# Reading a nanobody interface: variants against a lactose-specific IIA protein

The target is the lactose-specific IIA component of a Bacillota phosphotransferase system, which couples sugar uptake to phosphorylation. The site is a largely helical surface that mixes hydrophobic, polar and charged side chains.

Target sequence: MNDQEMDIFKIISAAGDSRGSAFEALRLARKGKFEEADAKMQEAKEKSIDAHDVQSKLITGEINGEKTETSLLMVHAQDHLMTSILARDLIEEMIGMLREQSEAKALH

Starting nanobody: QVQLQESGGGLVQPGGSLRLSCAASGFDFEFFPMSWVRQAPGEGREWVSSIFADGDFSWYADSVKGRFTIARDNVKNTLYLLMDSLKSDDTAVYYCAKVVVKNGEVGYDYWGQGTQVTVSS

Predicted complex (target, then binder):
Amino acid sequence: MNDQEMDIFKIISAAGDSRGSAFEALRLARKGKFEEADAKMQEAKEKSIDAHDVQSKLITGEINGEKTETSLLMVHAQDHLMTSILARDLIEEMIGMLREQSEAKALH
Amino acid sequence: QVQLQESGGGLVQPGGSLRLSCAASGFDFEFFPMSWVRQAPGEGREWVSSIFADGDFSWYADSVKGRFTIARDNVKNTLYLLMDSLKSDDTAVYYCAKVVVKNGEVGYDYWGQGTQVTVSS
Repeated sequence: MNDQEMDIFKIISAAGDSRGSAFEALRLARKGKFEEADAKMQEAKEKSIDAHDVQSKLITGEINGEKTETSLLMVHAQDHLMTSILARDLIEEMIGMLREQSEAKALH
Repeated sequence: QVQLQESGGGLVQPGGSLRLSCAASGFDFEFFPMSWVRQAPGEGREWVSSIFADGDFSWYADSVKGRFTIARDNVKNTLYLLMDSLKSDDTAVYYCAKVVVKNGEVGYDYWGQGTQVTVSS
């Protein structure tokens, strides 16, 4: 596996891992297991940082004059990263709404 | 809990074929790249093949290119390894592994128990 293929593999893997963790957190929150959901969301955030770090190193290298080949597979990896970040952000808001609902029911 | 369960190994003659399966549960299988890794007696683990989460791209070790095919079924949460033209050097325990990235490095956070493939004349 060459360096570009490894970067693509890293980005897609981390993006998938992050998105999967966020969906697992949402499922836990729907069951009222908010402590477990929070732990899973923290995992999703850490995995997003890993994916973003790979991308940031490539961008920094390009700005500093390092040659980087762009491919459709790299564009595809970028799409996975961006959609995983959006999914995580939306899920975080959904968990917040579920928590507020749960707290309101407990007061009644 | 993440579970990976390999099956389909066995005894086969050189030139023969096998299809390995790995049943995945406890995680959203469709979001993760997956790998096959093998371990021959007395040796370390050797990467065999990897496949993207949506199945649209795969990689192979040079030792298996043109003979093995990795595939996945994200509806059944199952990973496959189709092995053709088997050689004695392919004798190993074959593991299904969940890919993870930590600190910018590719690794595996969960493994199955493995399935034995034995190629002998």

Every structure and binding effect described here is computed, not measured. Residues are numbered sequentially along each chain, without an antibody numbering scheme. Each step changes the nanobody's binding loops (CDRs) and is compared with the baseline, the best design so far.

## Step 1: K102T

K102, in CDR3, has no steady contact with the target. Does K102T improve predicted binding?

Result: No, it's roughly neutral, and the baseline stays. T102 only grazes target D50, and binder F57 picks up contact with target H76, apparently adding little.

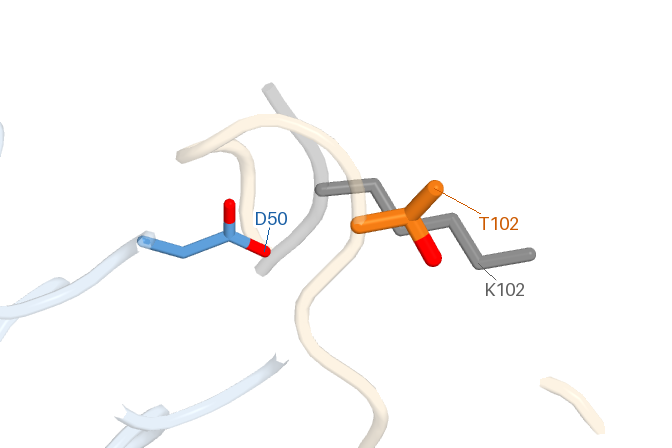
K102T beside target D50, with the old side chain gray, the new one orange and target residues blue. Each close-up shows one of several predicted models, with close polar atoms joined by dashes; the description keeps to bonds found in a majority of the models.

## Step 2: F32A

F32, in CDR1, rests against target D17. Is F32A predicted to give a better, worse or equivalent binder?

Result: Equivalent, so F32 stays. Alanine makes no lasting contact, and binder V101 leaves target S13. A new backbone hydrogen bond between binder N103 and target D50 may offset these losses.

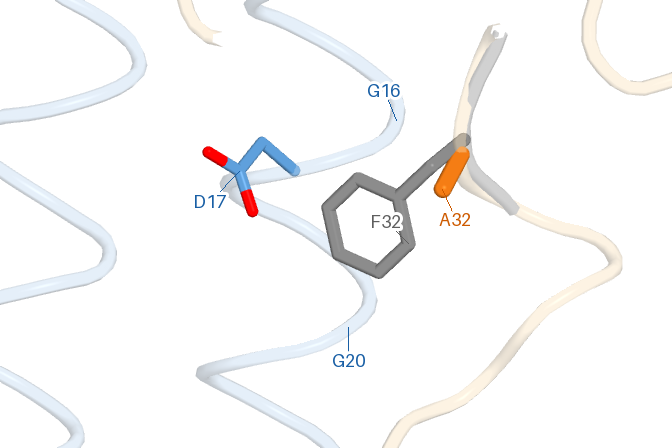
F32A with target G16, D17 and G20.

## Step 3: N103R

N103, in CDR3, brushes target D50. Is modelled complex formation favoured or disfavoured by N103R?

Result: Neither, and the change is dropped. R103 makes a backbone hydrogen bond with D50, and binder F57 meets target H76. No salt bridge appears, so the added charge seems to go unused.

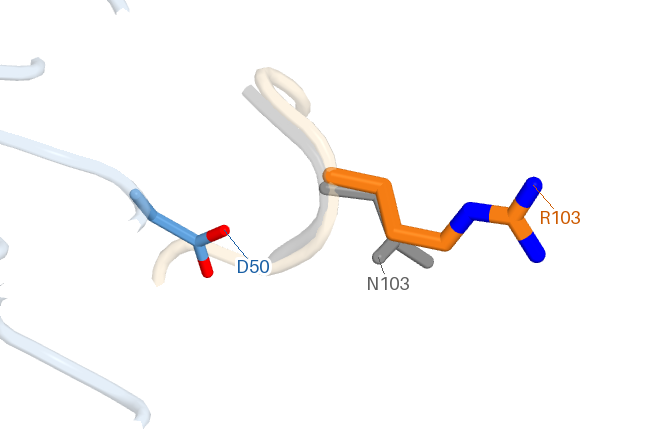
N103R with target D50.

## Step 4: F57Y

F57, in CDR2, lies against target L73. Does F57Y strengthen predicted binding?

Result: No, it makes little difference and is not kept. Tyrosine retains L73 and hydrogen-bonds to target E5, perhaps gaining no more than both groups give up in bonds to water.

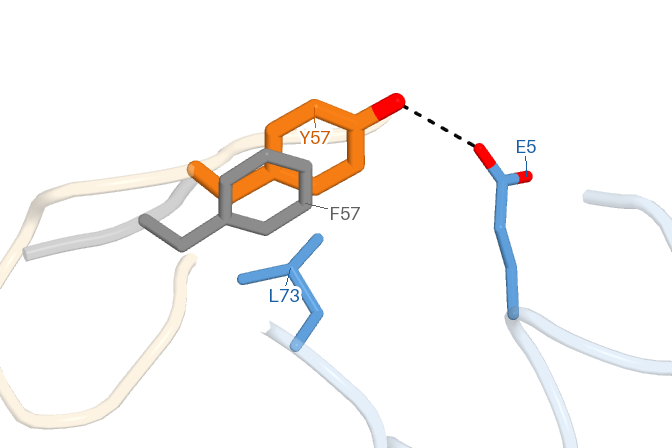
F57Y with target E5 and L73.

## Step 5: F57M

F57M replaces the same ring on target L73 with a flexible hydrophobic chain. Is the modelled binder better, worse or equivalent?

Result: Equivalent, so F57 remains. Methionine reaches both L73 and target H76. This position seems to accept several large, mostly nonpolar side chains.

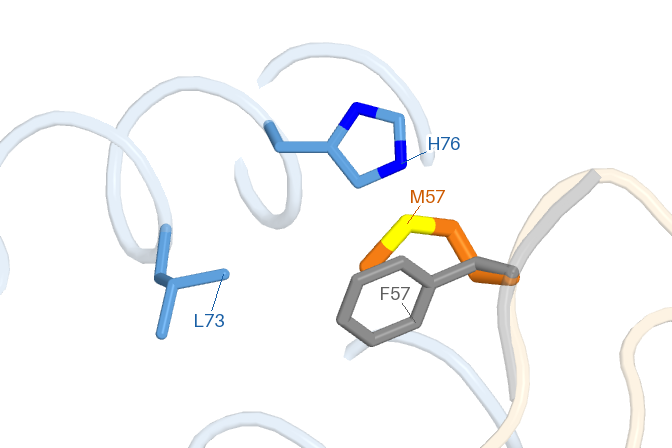
F57M with target L73 and H76, the old binder laid onto the new pose.

## Step 6: F32Y/V100K

F32 contacts target D17, which V100 in CDR3 only skims. Does F32Y/V100K favour or disfavour the predicted complex?

Result: Neither, and the baseline holds. Y32 spreads across target G16, D17 and G20, and binder D28 no longer sits near the like-charged target E24. K100 still only skims D17. The contacts don't explain why these apparent gains bring no benefit.

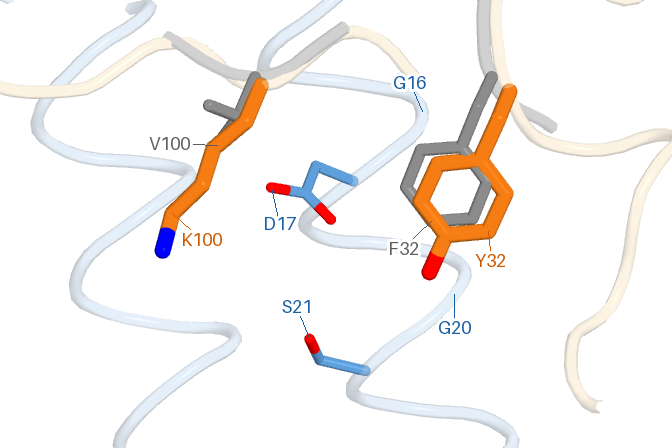
F32Y/V100K with target G16, D17, G20 and S21.

## Step 7: F32Y/P33T

In CDR1, F32 sits on target D17 and P33 on target S13. Does F32Y/P33T improve computed binding?

Result: Yes, by a large margin, and this becomes the baseline. Y32 covers target D17 and G20, while T33 meets target F9 and hydrogen-bonds to S13. Binder N103 adds a backbone hydrogen bond with target D50.

Threonine's methyl and hydroxyl groups plausibly suit a spot where an aromatic ring adjoins a serine. Step 6 hints that tyrosine is not enough, but P33T is not tested alone, so the credit belongs to the pair.

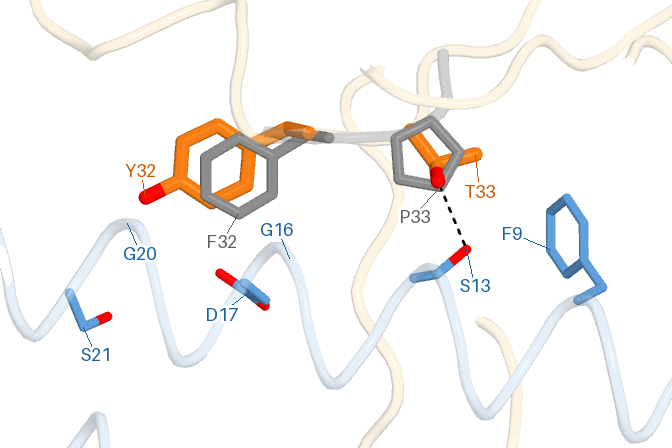
F32Y/P33T with target F9, S13, G16, D17, G20 and S21.

## Step 8: F52E

F52, in CDR2, makes hydrophobic contact with target F9 and I12. Is F52E expected to make a better, worse or equivalent binder?

Result: Better, and E52 is carried forward. Glutamate lies against target H76 and hydrogen-bonds to it, while binder W59 shifts from target L73 to I12. A carboxylate probably suits the histidine, and tryptophan may cover some of the surface that phenylalanine vacates.

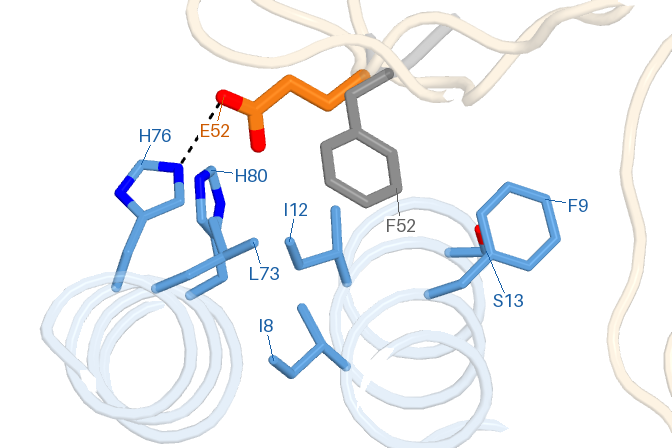
F52E with target I8, F9, I12, S13, L73, H76 and H80.

## Step 9: V101W

V101, in CDR3, nestles against target K10, S13 and A14. Is predicted complex formation favoured or disfavoured by V101W?

Result: Neither, so valine stays. Tryptophan touches target K10, A14, K47 and D50, hydrogen-bonding to D50 and, through the backbone, to target D17. However, binder F31 loses target G20, binder V99 loses target F9, and binder G104 loses its backbone bond with K10. The bulk seems to trade old contacts for new ones.

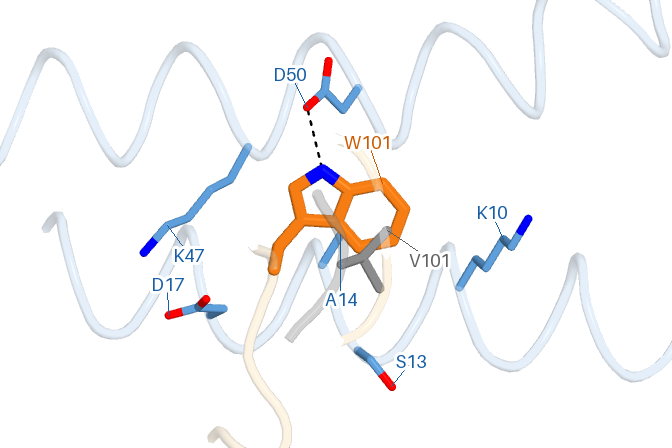
V101W with target K10, S13, A14, D17, K47 and D50.

## Step 10: D28M

D28, in CDR1, forms a salt bridge with target R27. Does D28M improve modelled binding?

Result: No, it's about even, and D28 remains. Methionine lies along target F23, E24 and R27. Binder Y32 gains a hydrogen bond to E24, and binder E52 reaches target I12. These contacts may simply compensate for the lost salt bridge.

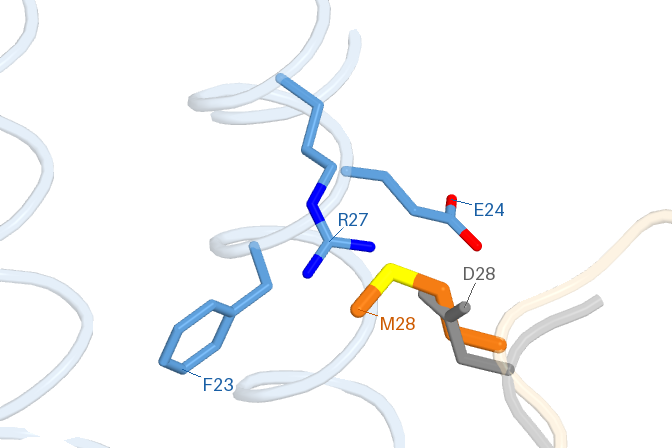
D28M with target F23, E24 and R27.

## Step 11: V100K

V100 makes only glancing contact with target D17. Taken alone, does V100K give a better, worse or equivalent predicted binder?

Result: Equivalent, and it is set aside. Binder E52 gains contact with target I12, but lysine hardly engages D17, as in step 6. Placing opposite charges near each other does not ensure a salt bridge.

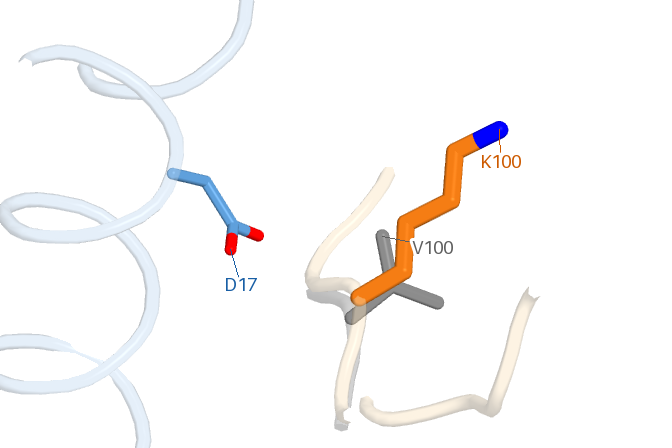
V100K with target D17.

## Step 12: E52H

E52 leans on target H76 and hydrogen-bonds to it. Is the computed complex favoured or disfavoured by E52H?

Result: Disfavoured, so glutamate stays. Histidine contacts target I12 and H80 and hydrogen-bonds to H80, but gives up H76. Binder V101 also loses target S13. Not just any hydrogen bond seems to serve here: the negative charge or the link to H76 probably matters.

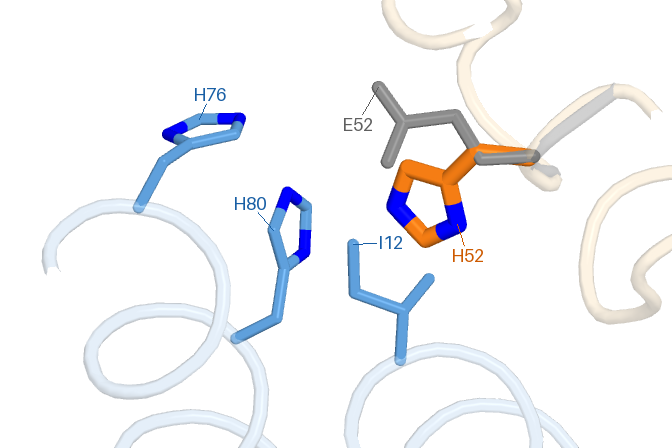
E52H with target I12, H76 and H80.

## Step 13: F31H/S50R

F31, in CDR1, covers target R19, G20 and F23, while S50, in CDR2, abuts target F9. Does F31H/S50R improve predicted binding?

Result: No, it makes it far worse, and both changes are dropped. H31 keeps the same neighbours and adds a hydrogen bond to R19, R50 still touches F9, and binder V101 loses target S13. These contacts hardly explain so large a fall. Fitting a long, charged arginine beside F9 may be costly, but either change could be responsible.

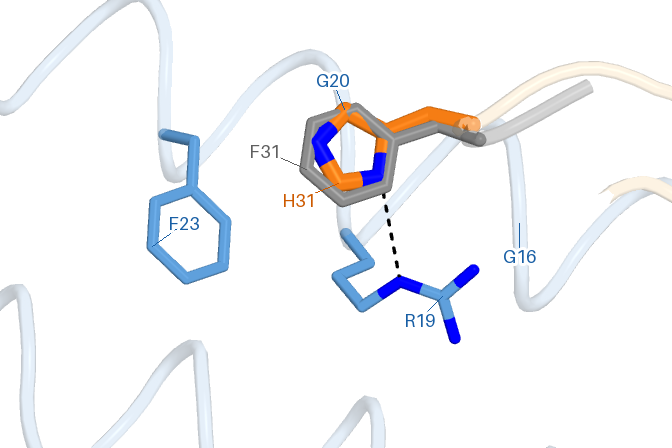
F31H with target G16, R19, G20 and F23.

## Step 14: W59Y/V101K

W59, in CDR2, spans target M1, F9 and I12, and V101 touches target K10, S13 and A14. Is W59Y/V101K predicted to bind better, worse or equally well?

Result: Far worse, leaving the baseline unchanged. No reliable binding arrangement emerges, so there are no new contacts to read. A smaller ring might cover the hydrophobic patch poorly, and lysine might repel K10, but the effects cannot be separated.

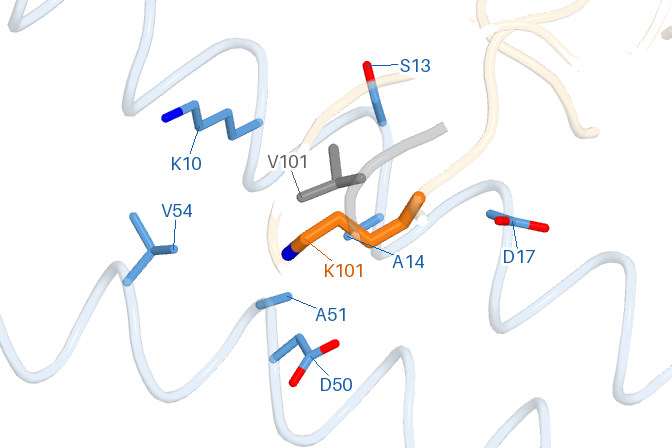
V101K with target K10, S13, A14, D17, D50, A51 and V54.

## Step 15: K102T

In the current baseline, K102 lightly touches target D50. Does K102T favour or disfavour modelled complex formation?

Result: It favours it, and T102 joins the baseline. Threonine hydrogen-bonds to target K47, binder V101 gains a backbone hydrogen bond with K47, and binder E52 meets target I12. A short, neutral side chain may let the loop approach the target's lysine. The same change is neutral in step 1, where no K47 bond appears, so its value seems to depend on the changes adopted since.

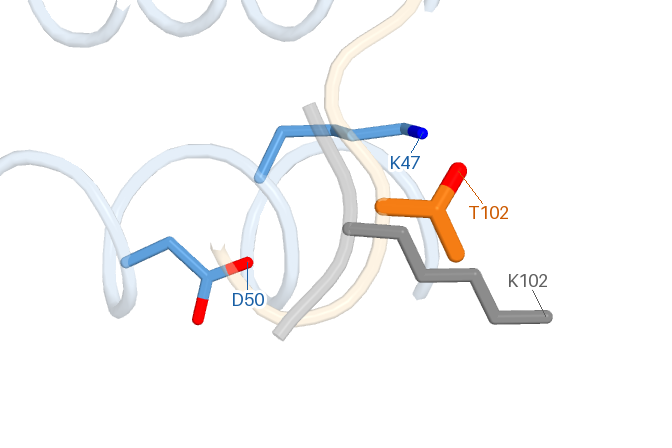
K102T with target K47 and D50.

## Step 16: E52Y/W59T

E52 now touches target I12 and hydrogen-bonds to target H76 and H80, while W59 covers target M1, F9 and I12. Does E52Y/W59T improve computed binding?

Result: No, it weakens it, and neither change is kept. Y52 settles on F9 and I12 without the histidine bonds, and T59 scarcely reaches M1. Binder V101 gains target K10, while binder F31 loses target G20. The lost polar bonds, the reduced hydrophobic cover or both may account for the decline.

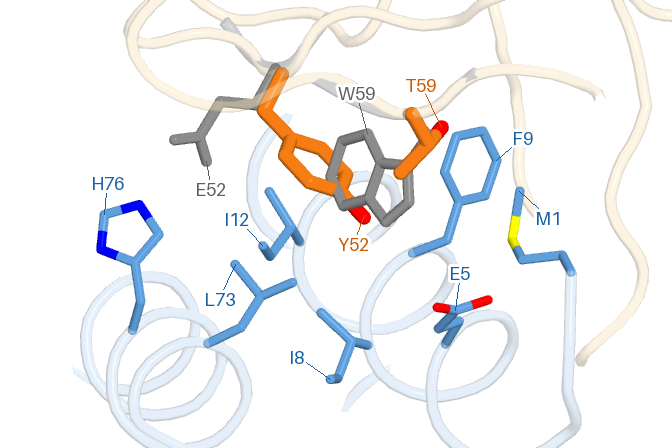
E52Y/W59T with target M1, E5, I8, F9, I12, L73 and H76.

## Step 17: S50R/V106L

S50 borders target F9, and V106, in CDR3, contacts target F9 and K10. Is the predicted S50R/V106L binder better, worse or equivalent?

Result: Much worse, so the baseline stands. R50 remains against F9, L106 touches F9 and target M6 but not K10, and binder V99 loses F9. Larger side chains may crowd this ring. S50R also features in the steep fall of step 13, which makes it suspect, though it is never tested alone.

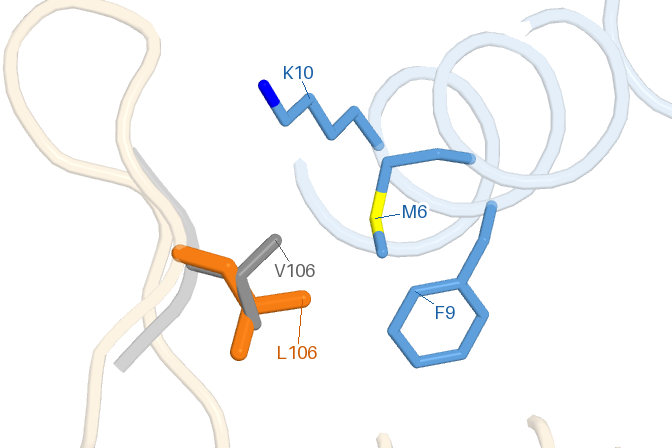
V106L with target M6, F9 and K10.

## Step 18: V99Y/G104N

In CDR3, V99 presses on target F9, and G104 makes backbone hydrogen bonds with target K10 and D50. Is predicted complex formation favoured or disfavoured by V99Y/G104N?

Result: Strongly disfavoured, and the pair is discarded. The nanobody cannot be placed on the target with confidence. Tyrosine may be too large beside F9, or the loop may need glycine's flexibility, but both ideas are conjecture.

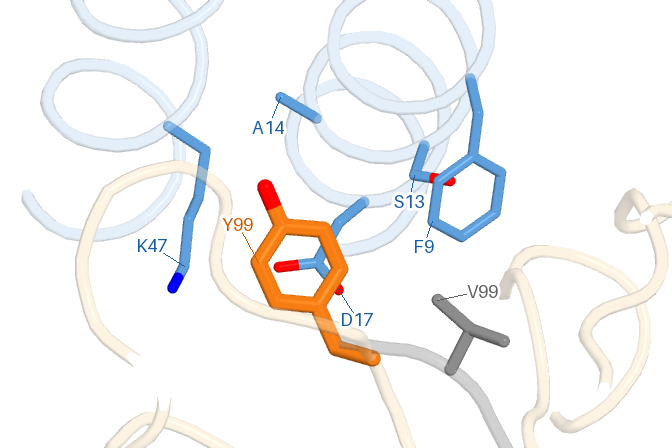
V99Y with target F9, S13, A14, D17 and K47.

## The resulting design

The best design comes from step 15 and carries F32Y/P33T/F52E/K102T. It is predicted to bind far better than the start, with moderate confidence in the modelled interface.

Final sequence: QVQLQESGGGLVQPGGSLRLSCAASGFDFEFYTMSWVRQAPGEGREWVSSIEADGDFSWYADSVKGRFTIARDNVKNTLYLLMDSLKSDDTAVYYCAKVVVTNGEVGYDYWGQGTQVTVSS

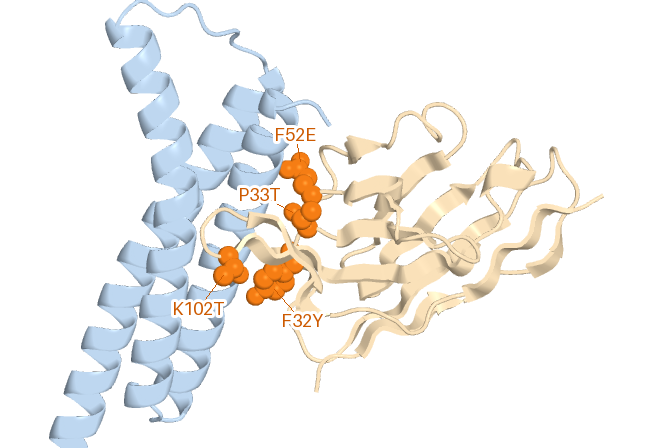
The whole final complex, with the target pale blue, the binder pale orange and side chains that differ from the start as orange spheres.

## What this target wants from a binder

The predictions favour a close fit around target F9, made by compact binder residues T33, S50, V99 and V106 together with the broad ring of W59. Further out, binder F31 and Y32 lie over the helix around target G20, and binder F57 covers target L73.

They also favour well-placed polar groups on the binder: threonine at 33 for target S13 (introduced alongside Y32), glutamate at 52 for target H76 and H80, and, with those in place, threonine at 102 for target K47. Backbone hydrogen bonds tie binder V101, N103 and G104 to the target's charged K10, D17, K47 and D50.

Binder positions 28, 57, 100 and 103 tolerate the changes tried without predicted gain, as does 101 with tryptophan. The predictions argue against histidine at 52. On the evidence of paired changes only, they also caution against adding bulk around target F9, especially arginine at binder position 50, and against shrinking W59, putting lysine at 101 or replacing G104.